# Designing a nanobody against an ABC-type polar-amino-acid transporter

The target, an ABC-type polar-amino-acid transporter: MTNELSPQYANELPMVVAKNVHKSFGHNEVLKGIDMEVPRGSVVSLLGASGSGKSTFLRCINSLEKIDGGRIWIDGELVGYKEKNGKLHDMTEAEITKQRIRTGMVFQQFNLFAHMTVLENIIEAPINVLGRTRKEAITRARELLERVGLASHHGHYPMQLSGGQQQRVAIARALAMDPEIMLFDEPTSALDPELVGEVLDVMRGLADSGMTMIVVTHEIGFAREVCDQVAFLHDGQVVEQGKPVDVIGNPQHERTQSFLSKVL

The starting nanobody, numbered sequentially along its chain: QVKLQESGGGLVQPGESLTLSCAVSVRGFSLHTLGWYRQAPGKQREMVASIDPDGNTNYLDSVKGRFTVSRDNTKNTVKLQMNSLKPEDTAIYYCNAYAPLLGPRHQYWGQGTQVTVSS

A model of the two together, with the target as the first chain:
Amino acid sequence: MTNELSPQYANELPMVVAKNVHKSFGHNEVLKGIDMEVPRGSVVSLLGASGSGKSTFLRCINSLEKIDGGRIWIDGELVGYKEKNGKLHDMTEAEITKQRIRTGMVFQQFNLFAHMTVLENIIEAPINVLGRTRKEAITRARELLERVGLASHHGHYPMQLSGGQQQRVAIARALAMDPEIMLFDEPTSALDPELVGEVLDVMRGLADSGMTMIVVTHEIGFAREVCDQVAFLHDGQVVEQGKPVDVIGNPQHERTQSFLSKVL
Amino acid sequence: QVKLQESGGGLVQPGESLTLSCAVSVRGFSLHTLGWYRQAPGKQREMVASIDPDGNTNYLDSVKGRFTVSRDNTKNTVKLQMNSLKPEDTAIYYCNAYAPLLGPRHQYWGQGTQVTVSS
């Protein structure tokens, strides 16, 4: 135990704990006290309208946005802070970057290196950040490419790929770093409708294998059929949370009902 | 939640047999590589046997031919049949589950079960 709110547990304990999380951009308070726990090996979707705080919260978990209040732990490690002489101090940018290594994140934008092949995109960080040999990195990258259905595309450049293929490469690249948790920030929102299914199938495969995942998405079918928990966000707060059958199938809050009536 | 629970350990005489069983509560059990590891006092934990999603097995050289690992994907169990036990097999035996797709950071361990072979 490193802090009063820093649980360290066995296989059954939460991978993510967020307590009373606040975030503002100037005078605009986007997160107004978010509480959430994500069990190890579980999949949680965040639902809600644009501007509800979903993506901001996910970015706070990954230290891409600094919280203004509350605390976040990933696997018992406090996000963005370190203890020194009994007091909490902000991490440096270098320390935050090192902390993020264990978190894989997939964005709406693919963010592949345009001048590297698919294979090169996947092996670069394992070699240069994790210190893996080229042989080890290539072996793992080929396994991942087979799993995401892109084995024959290892020598292609990103511009030779569809958006769905680029996103599956981005997922493989994140997995090659052996993350403890995967965060997905609207991974299908920029894709043509016919390409969405292939990305969701890869994500379903990760969920089926036991990856801890937090997913910001408008794909209600994925939330209903794949996720263990659904959290509905409105105006910077979690207004309803539970199993998909409860939150999607029998919503209790007026805002949840209104949102679902428009998307179903 | 992931939970692994071993059973079947105990005290036996040299040459006798034991069967260890592990109930594995994990999403996508059939996609995991399952294994048995052991740790004797003062020694490092070592892999004893593994069985992957396709049924391929691997064994520690000193137990090959004596131990057999198997899995039951309908009951979500992995078993270790230990025949011709020797005093050097005395250890705490741990069940392990590992999803190859997710990488080695996604290993799950049981609490362990004691196997003691009297000398």

All structures here are computed rather than measured, as is every verdict on whether an edit raises, lowers or preserves binding.

Step 1. L102Y, predicted call: worse. In the starting design, the binder's L102 in CDR3 rests against the target's S209, G210 and M211, where a helix ends in a loop. With tyrosine there, no reliable binding pose emerges. Leucine is compact and nonpolar, a natural partner for methionine, and the longer, rigid ring may not fit the same space. The starting design remains the current lead.

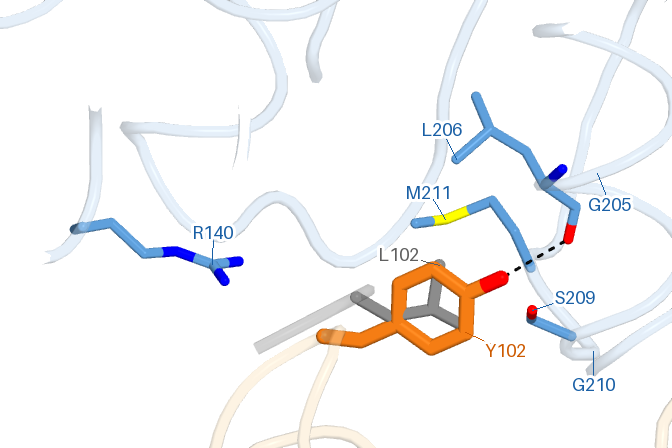
L102Y near target residues S209, G210 and M211, with the old side chain in gray, the new one in orange and the target's residues in blue. The close-ups each come from a single predicted structure, whose polar contacts are dashed; a bond that most other predictions lack is treated as absent in the text.

Step 2. The binder is altered by R105I, and its predicted grip on the target is thereby loosened. R105, in CDR3, lies against the target's D178 and hydrogen-bonds to its backbone, although it also sits near the like charge of the target's R102. Isoleucine removes that repulsion, yet the variant has no dependable pose. Its side chain cannot donate a hydrogen bond and probably suits this acidic loop poorly. The edit is dropped.

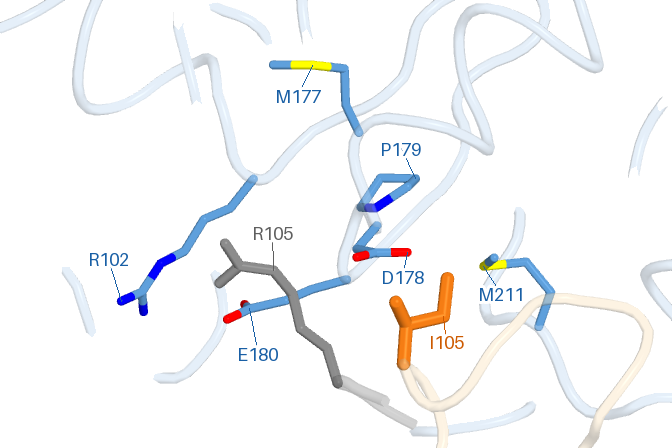
R105I, laid onto the earlier design's pose, with target residues R102, D178, P179 and E180.

Step 3. G28K in the binder, compared with the current lead, produces tighter predicted binding. G28, in CDR1, makes a backbone-to-backbone hydrogen bond with the target's D208. Lysine keeps that bond and also packs against D208, while the binder's R105 gains a salt bridge to the target's E180. A long, positive side chain plausibly suits this acidic helix end, though K28 itself shows no salt bridge. This variant becomes the current lead.

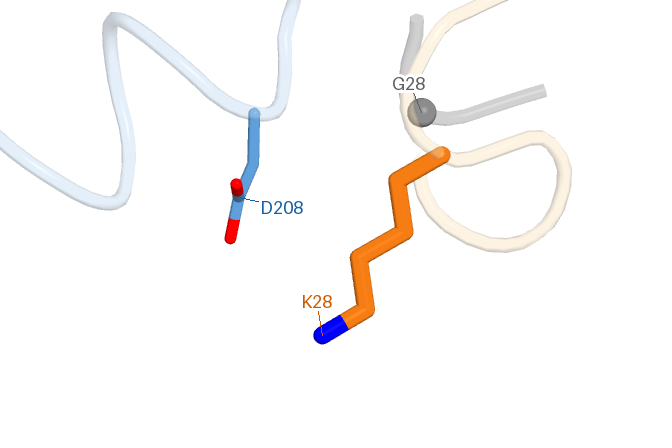
G28K beside target residue D208.

Step 4. Judged against the current lead, the R105V variant's modelled hold on the target is far looser. The binder's R105 now touches the target's D178 and E180, with a hydrogen bond to the first and a salt bridge to the second. Valine is short and uncharged, so its side chain can supply neither, and the pose becomes uncertain. As with isoleucine, a branched hydrocarbon seems a poor match for this polar surface. Arginine stays.

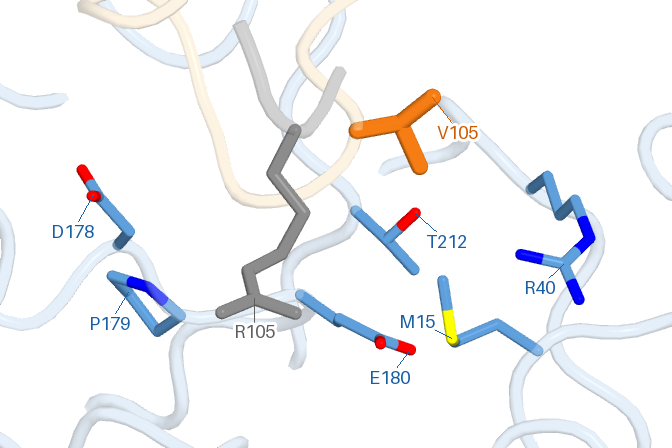
R105V, laid onto the earlier design's pose, with target residues D178, P179 and E180.

Step 5. P100Y with L102Y likely makes the binder far looser than the current lead. In CDR3, P100 hydrogen-bonds through its backbone to the target's R140 and lies against R147, while L102 covers the target's S209 to M211. The double variant cannot be placed with confidence. Losing proline may relax the loop's shape as two large rings add bulk. However, L102Y was already unfavorable alone, so the effect of P100Y cannot be separated out. Neither edit is kept.

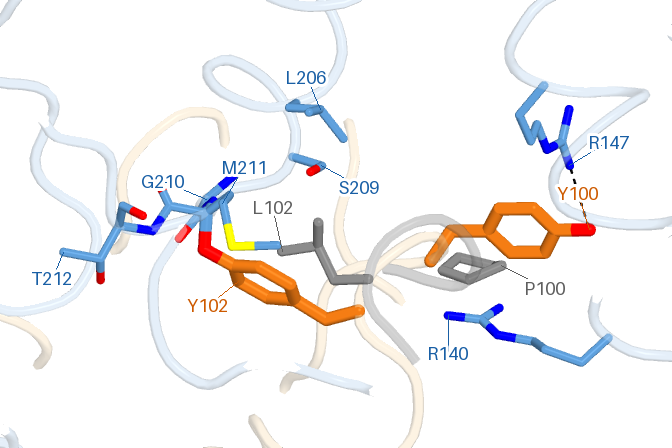
P100Y and L102Y with target residues R140, R147, S209, G210 and M211.

Step 6. Model output for Y108F: improved binding to the target. Y108, at the end of CDR3, hydrogen-bonds to the backbone of the target's G210. Phenylalanine lacks the hydroxyl and instead packs against the target's R40 and G41, while the binder's framework residue R45 gains contact with the target's P7. Hydrogen bonds from the binder's K28, H32 and P100 disappear as well. The new packing may outweigh these losses, a reminder that more hydrogen bonds need not mean a better design. Y108F joins the current lead.

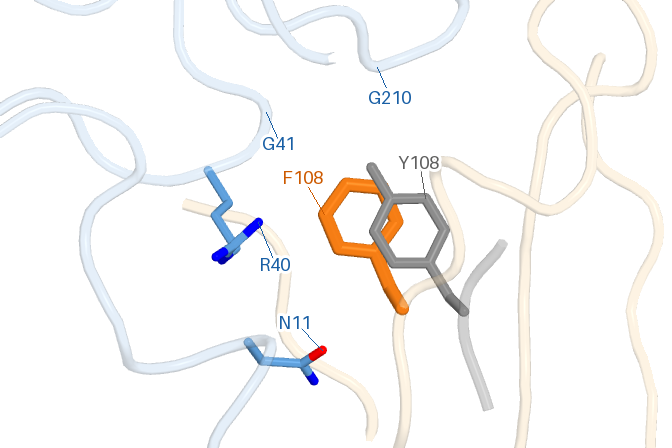
Y108F among target residues N11, R40, G41 and G210.

Step 7. A99T with L102Q, predicted call: far worse. Both CDR3 residues originally touch the target's S209, and L102 also reaches G210 and M211. After the edits, no trustworthy pose is found. Glutamine puts a polar amide where leucine offered a nonpolar surface, and threonine adds a branch where alanine was small. Either could be responsible, and both are discarded.

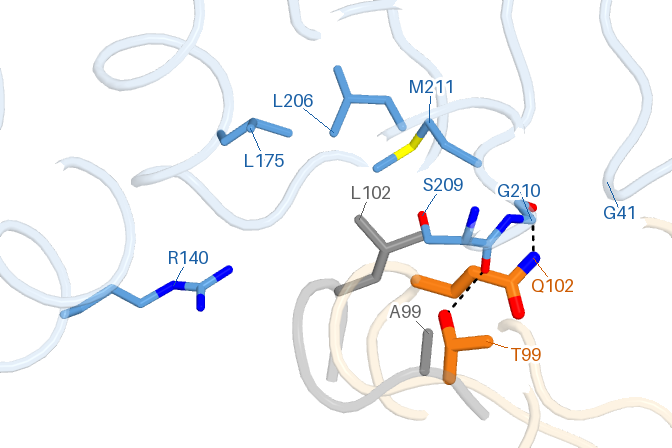
A99T and L102Q with target residues S209, G210 and M211.

Step 8. The binder is altered by L101F, and its grip on the target is expected to tighten. L101, in CDR3, makes a backbone hydrogen bond to the target's R140 and packs against R147. Phenylalanine preserves both and extends the contact to the target's E143, L144 and L175, although the binder's H32 loses touch with S209. The broad ring probably fills more of this helical surface, meeting leucines and the hydrocarbon stems of charged side chains. L101F is carried forward.

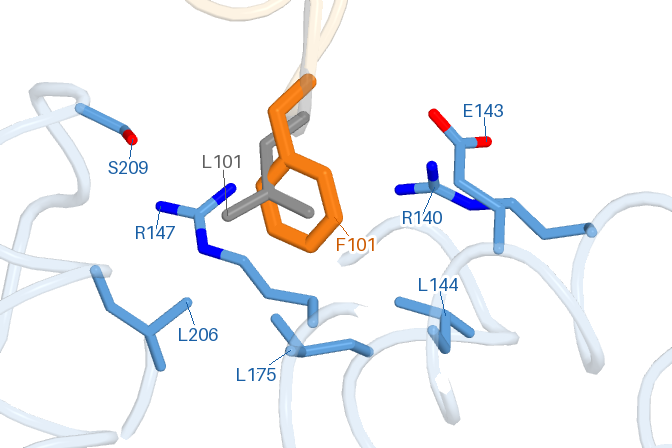
L101F among target residues R140, E143, L144, R147 and L175.

Step 9. F101I and F108L in the binder, compared with the current lead, produce looser predicted binding. I101 keeps the bond to the target's R140, still touches R147 and L175 and adds L206, but gives up E143 and L144. L108 leaves the target's R40 and G41 and only grazes N11, and the binder's R45 parts from the target's P7. Hydrogen bonds gained by the binder's R27, K28 and P100 evidently do not compensate. Flat rings seem to serve better than smaller aliphatic groups, though the cost cannot be divided between the two sites. Both phenylalanines stay.

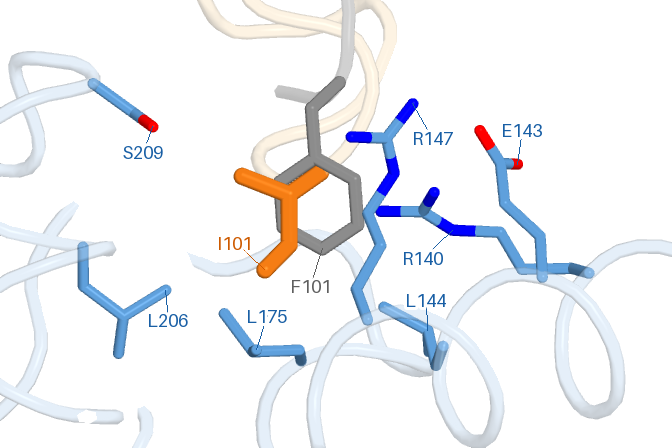
F101I with target residues R140, E143, L144, R147, L175 and L206.

Step 10. Judged against the current lead, the A99S variant's computed hold on the target is neither firmer nor looser. Alanine and serine both rest against the target's S209, and the added hydroxyl finds no hydrogen bond across the interface. The position appears to tolerate a small polar group without benefiting from it. The current lead keeps alanine.

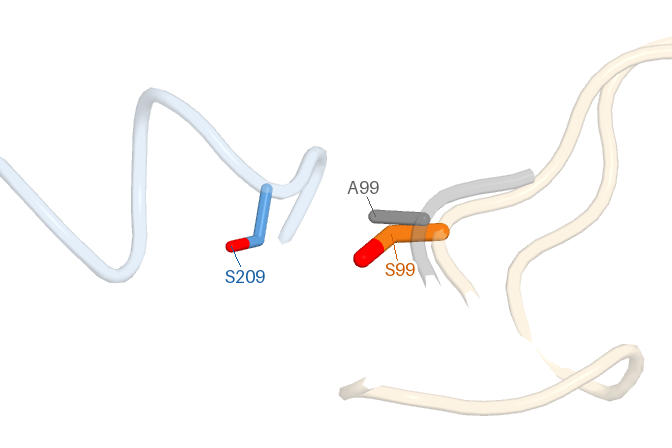
A99S beside target residue S209.

Step 11. R105G likely makes the binder far looser than the current lead. By now the binder's R105 only brushes the target's D178 and E180, and glycine makes no lasting contact at all. The binder's R27, H32 and F101 actually gain interactions, so the contacts do not explain the size of the drop. Losing a positive charge near the acidic loop may matter, as may the flexibility that glycine adds to CDR3. The edit is dropped.

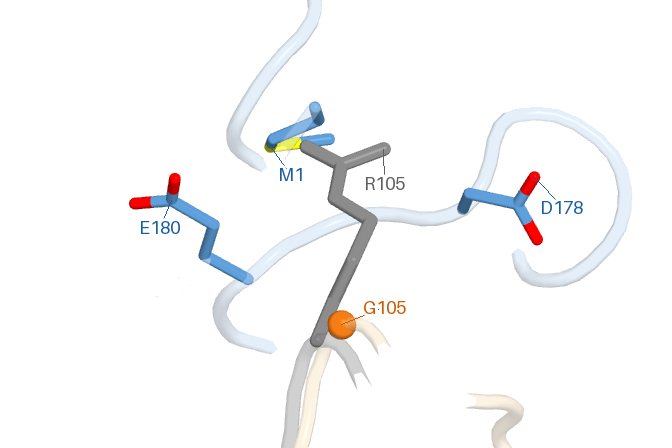
R105G near target residues D178 and E180.

Step 12. Model output for L102N: greatly impaired binding to the target. The binder's L102 still sits on the target's S209, G210 and M211, whereas the asparagine variant has no convincing pose. Asparagine is close to leucine in size but polar, which suggests that this site needs nonpolar character as well as the right bulk. Leucine is retained.

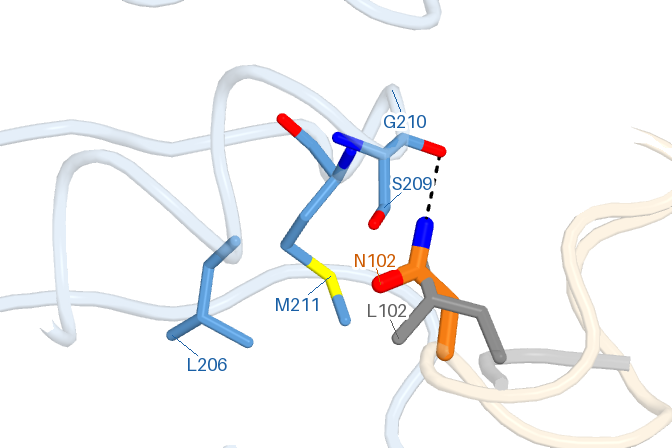
L102N with target residues L206, S209, G210 and M211.

Step 13. K28G, predicted call: far worse. This reversal removes the binder lysine's packing against the target's D208 and restores the backbone hydrogen bond to that residue. The pose shifts: the binder's H32 and P100 regain hydrogen bonds, while its framework residue Y94 loses contact with the target's P7. Together with step 3, this suggests that the lysine side chain helps hold the binder in a favorable position. K28 stays.

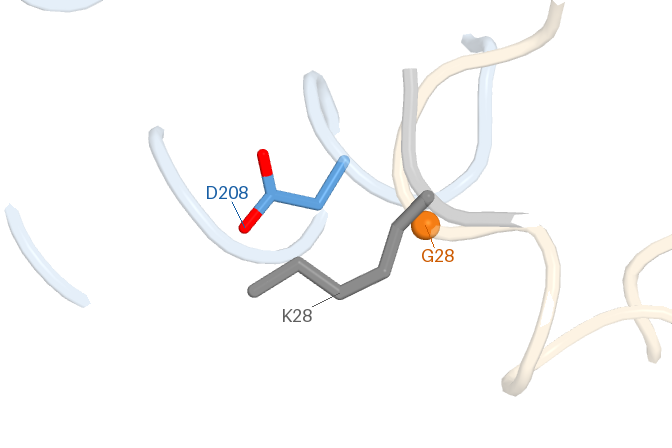
K28G beside target residue D208.

Step 14. The binder is altered by A99D and R105K, and its predicted grip on the target is thereby tightened. A99 only rested on the target's S209, whereas D99 also hydrogen-bonds to it. K105 replaces arginine's faint contacts with a hydrogen bond to the backbone of the target's D178 and packing against E180. Aspartate is a good hydrogen-bond acceptor, and lysine keeps the positive charge that isoleucine, valine and glycine lacked. Neither edit is tested alone, so the credit belongs to the pair, and both enter the current lead.

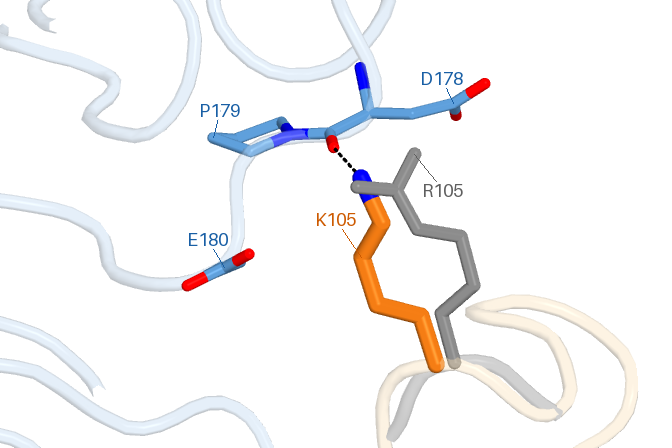
R105K with target residues D178, P179 and E180.

Step 15. L102E in the binder, compared with the current lead, produces far looser predicted binding. L102 lies against the target's S209 and M211, and with glutamate the pose is no longer reliable. Burying a carboxylate against methionine would mean shedding water with little in return, which fits the result for asparagine. The edit is not kept.

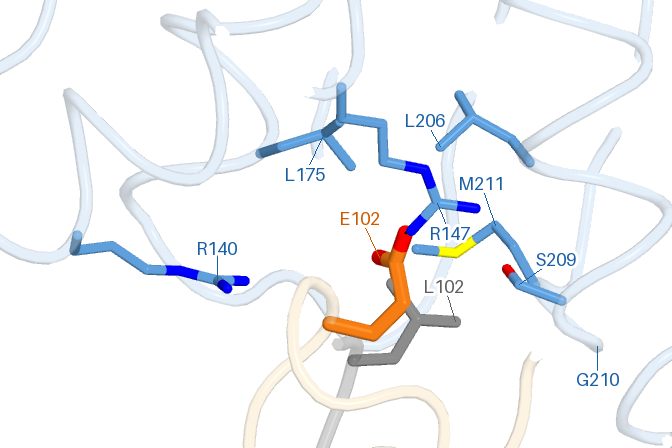
L102E with target residues L206, S209, G210 and M211.

The best design overall is the one from step 14, carrying G28K, A99D, L101F, R105K and Y108F. It is predicted to bind far better than the starting design, with a confidently modelled interface.

Its sequence: QVKLQESGGGLVQPGESLTLSCAVSVRKFSLHTLGWYRQAPGKQREMVASIDPDGNTNYLDSVKGRFTVSRDNTKNTVKLQMNSLKPEDTAIYYCNAYDPFLGPKHQFWGQGTQVTVSS

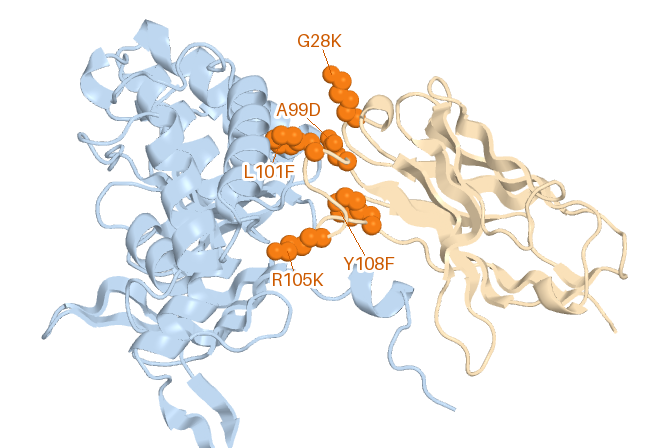
The whole final complex, with the target in pale blue, the binder in pale orange and the side chains that differ from the start as orange spheres.

Against this target, the predictions favor an interface built mainly on CDR3, with nonpolar packing flanked by polar contacts. Binder position 101 favors phenylalanine against the target helix bearing R140, E143, L144 and R147. Position 102 favors leucine against the target's S209 and M211, and position 108 favors phenylalanine over tyrosine beside the target's R40 and G41. Position 105 favors a long, positive side chain facing the target's D178 and E180. Lysine there does best in combination with aspartate at 99, which bonds to the target's S209.

In CDR1, the predictions favor lysine at 28 against the target's D208. Several unedited binder residues also support the modelled interface, though their preferences are untested. R27 forms a salt bridge with the target's D228, H106 bonds to the backbone of the target's P179, and the framework residues R45, Y94 and W109 gather on the target's P7.

The predictions disfavor tyrosine and polar or acidic side chains at binder position 102, branched hydrocarbons or glycine at 105, glycine at 28, and replacing both phenylalanines with smaller aliphatic residues. They also warn against giving up good packing merely to recover backbone hydrogen bonds.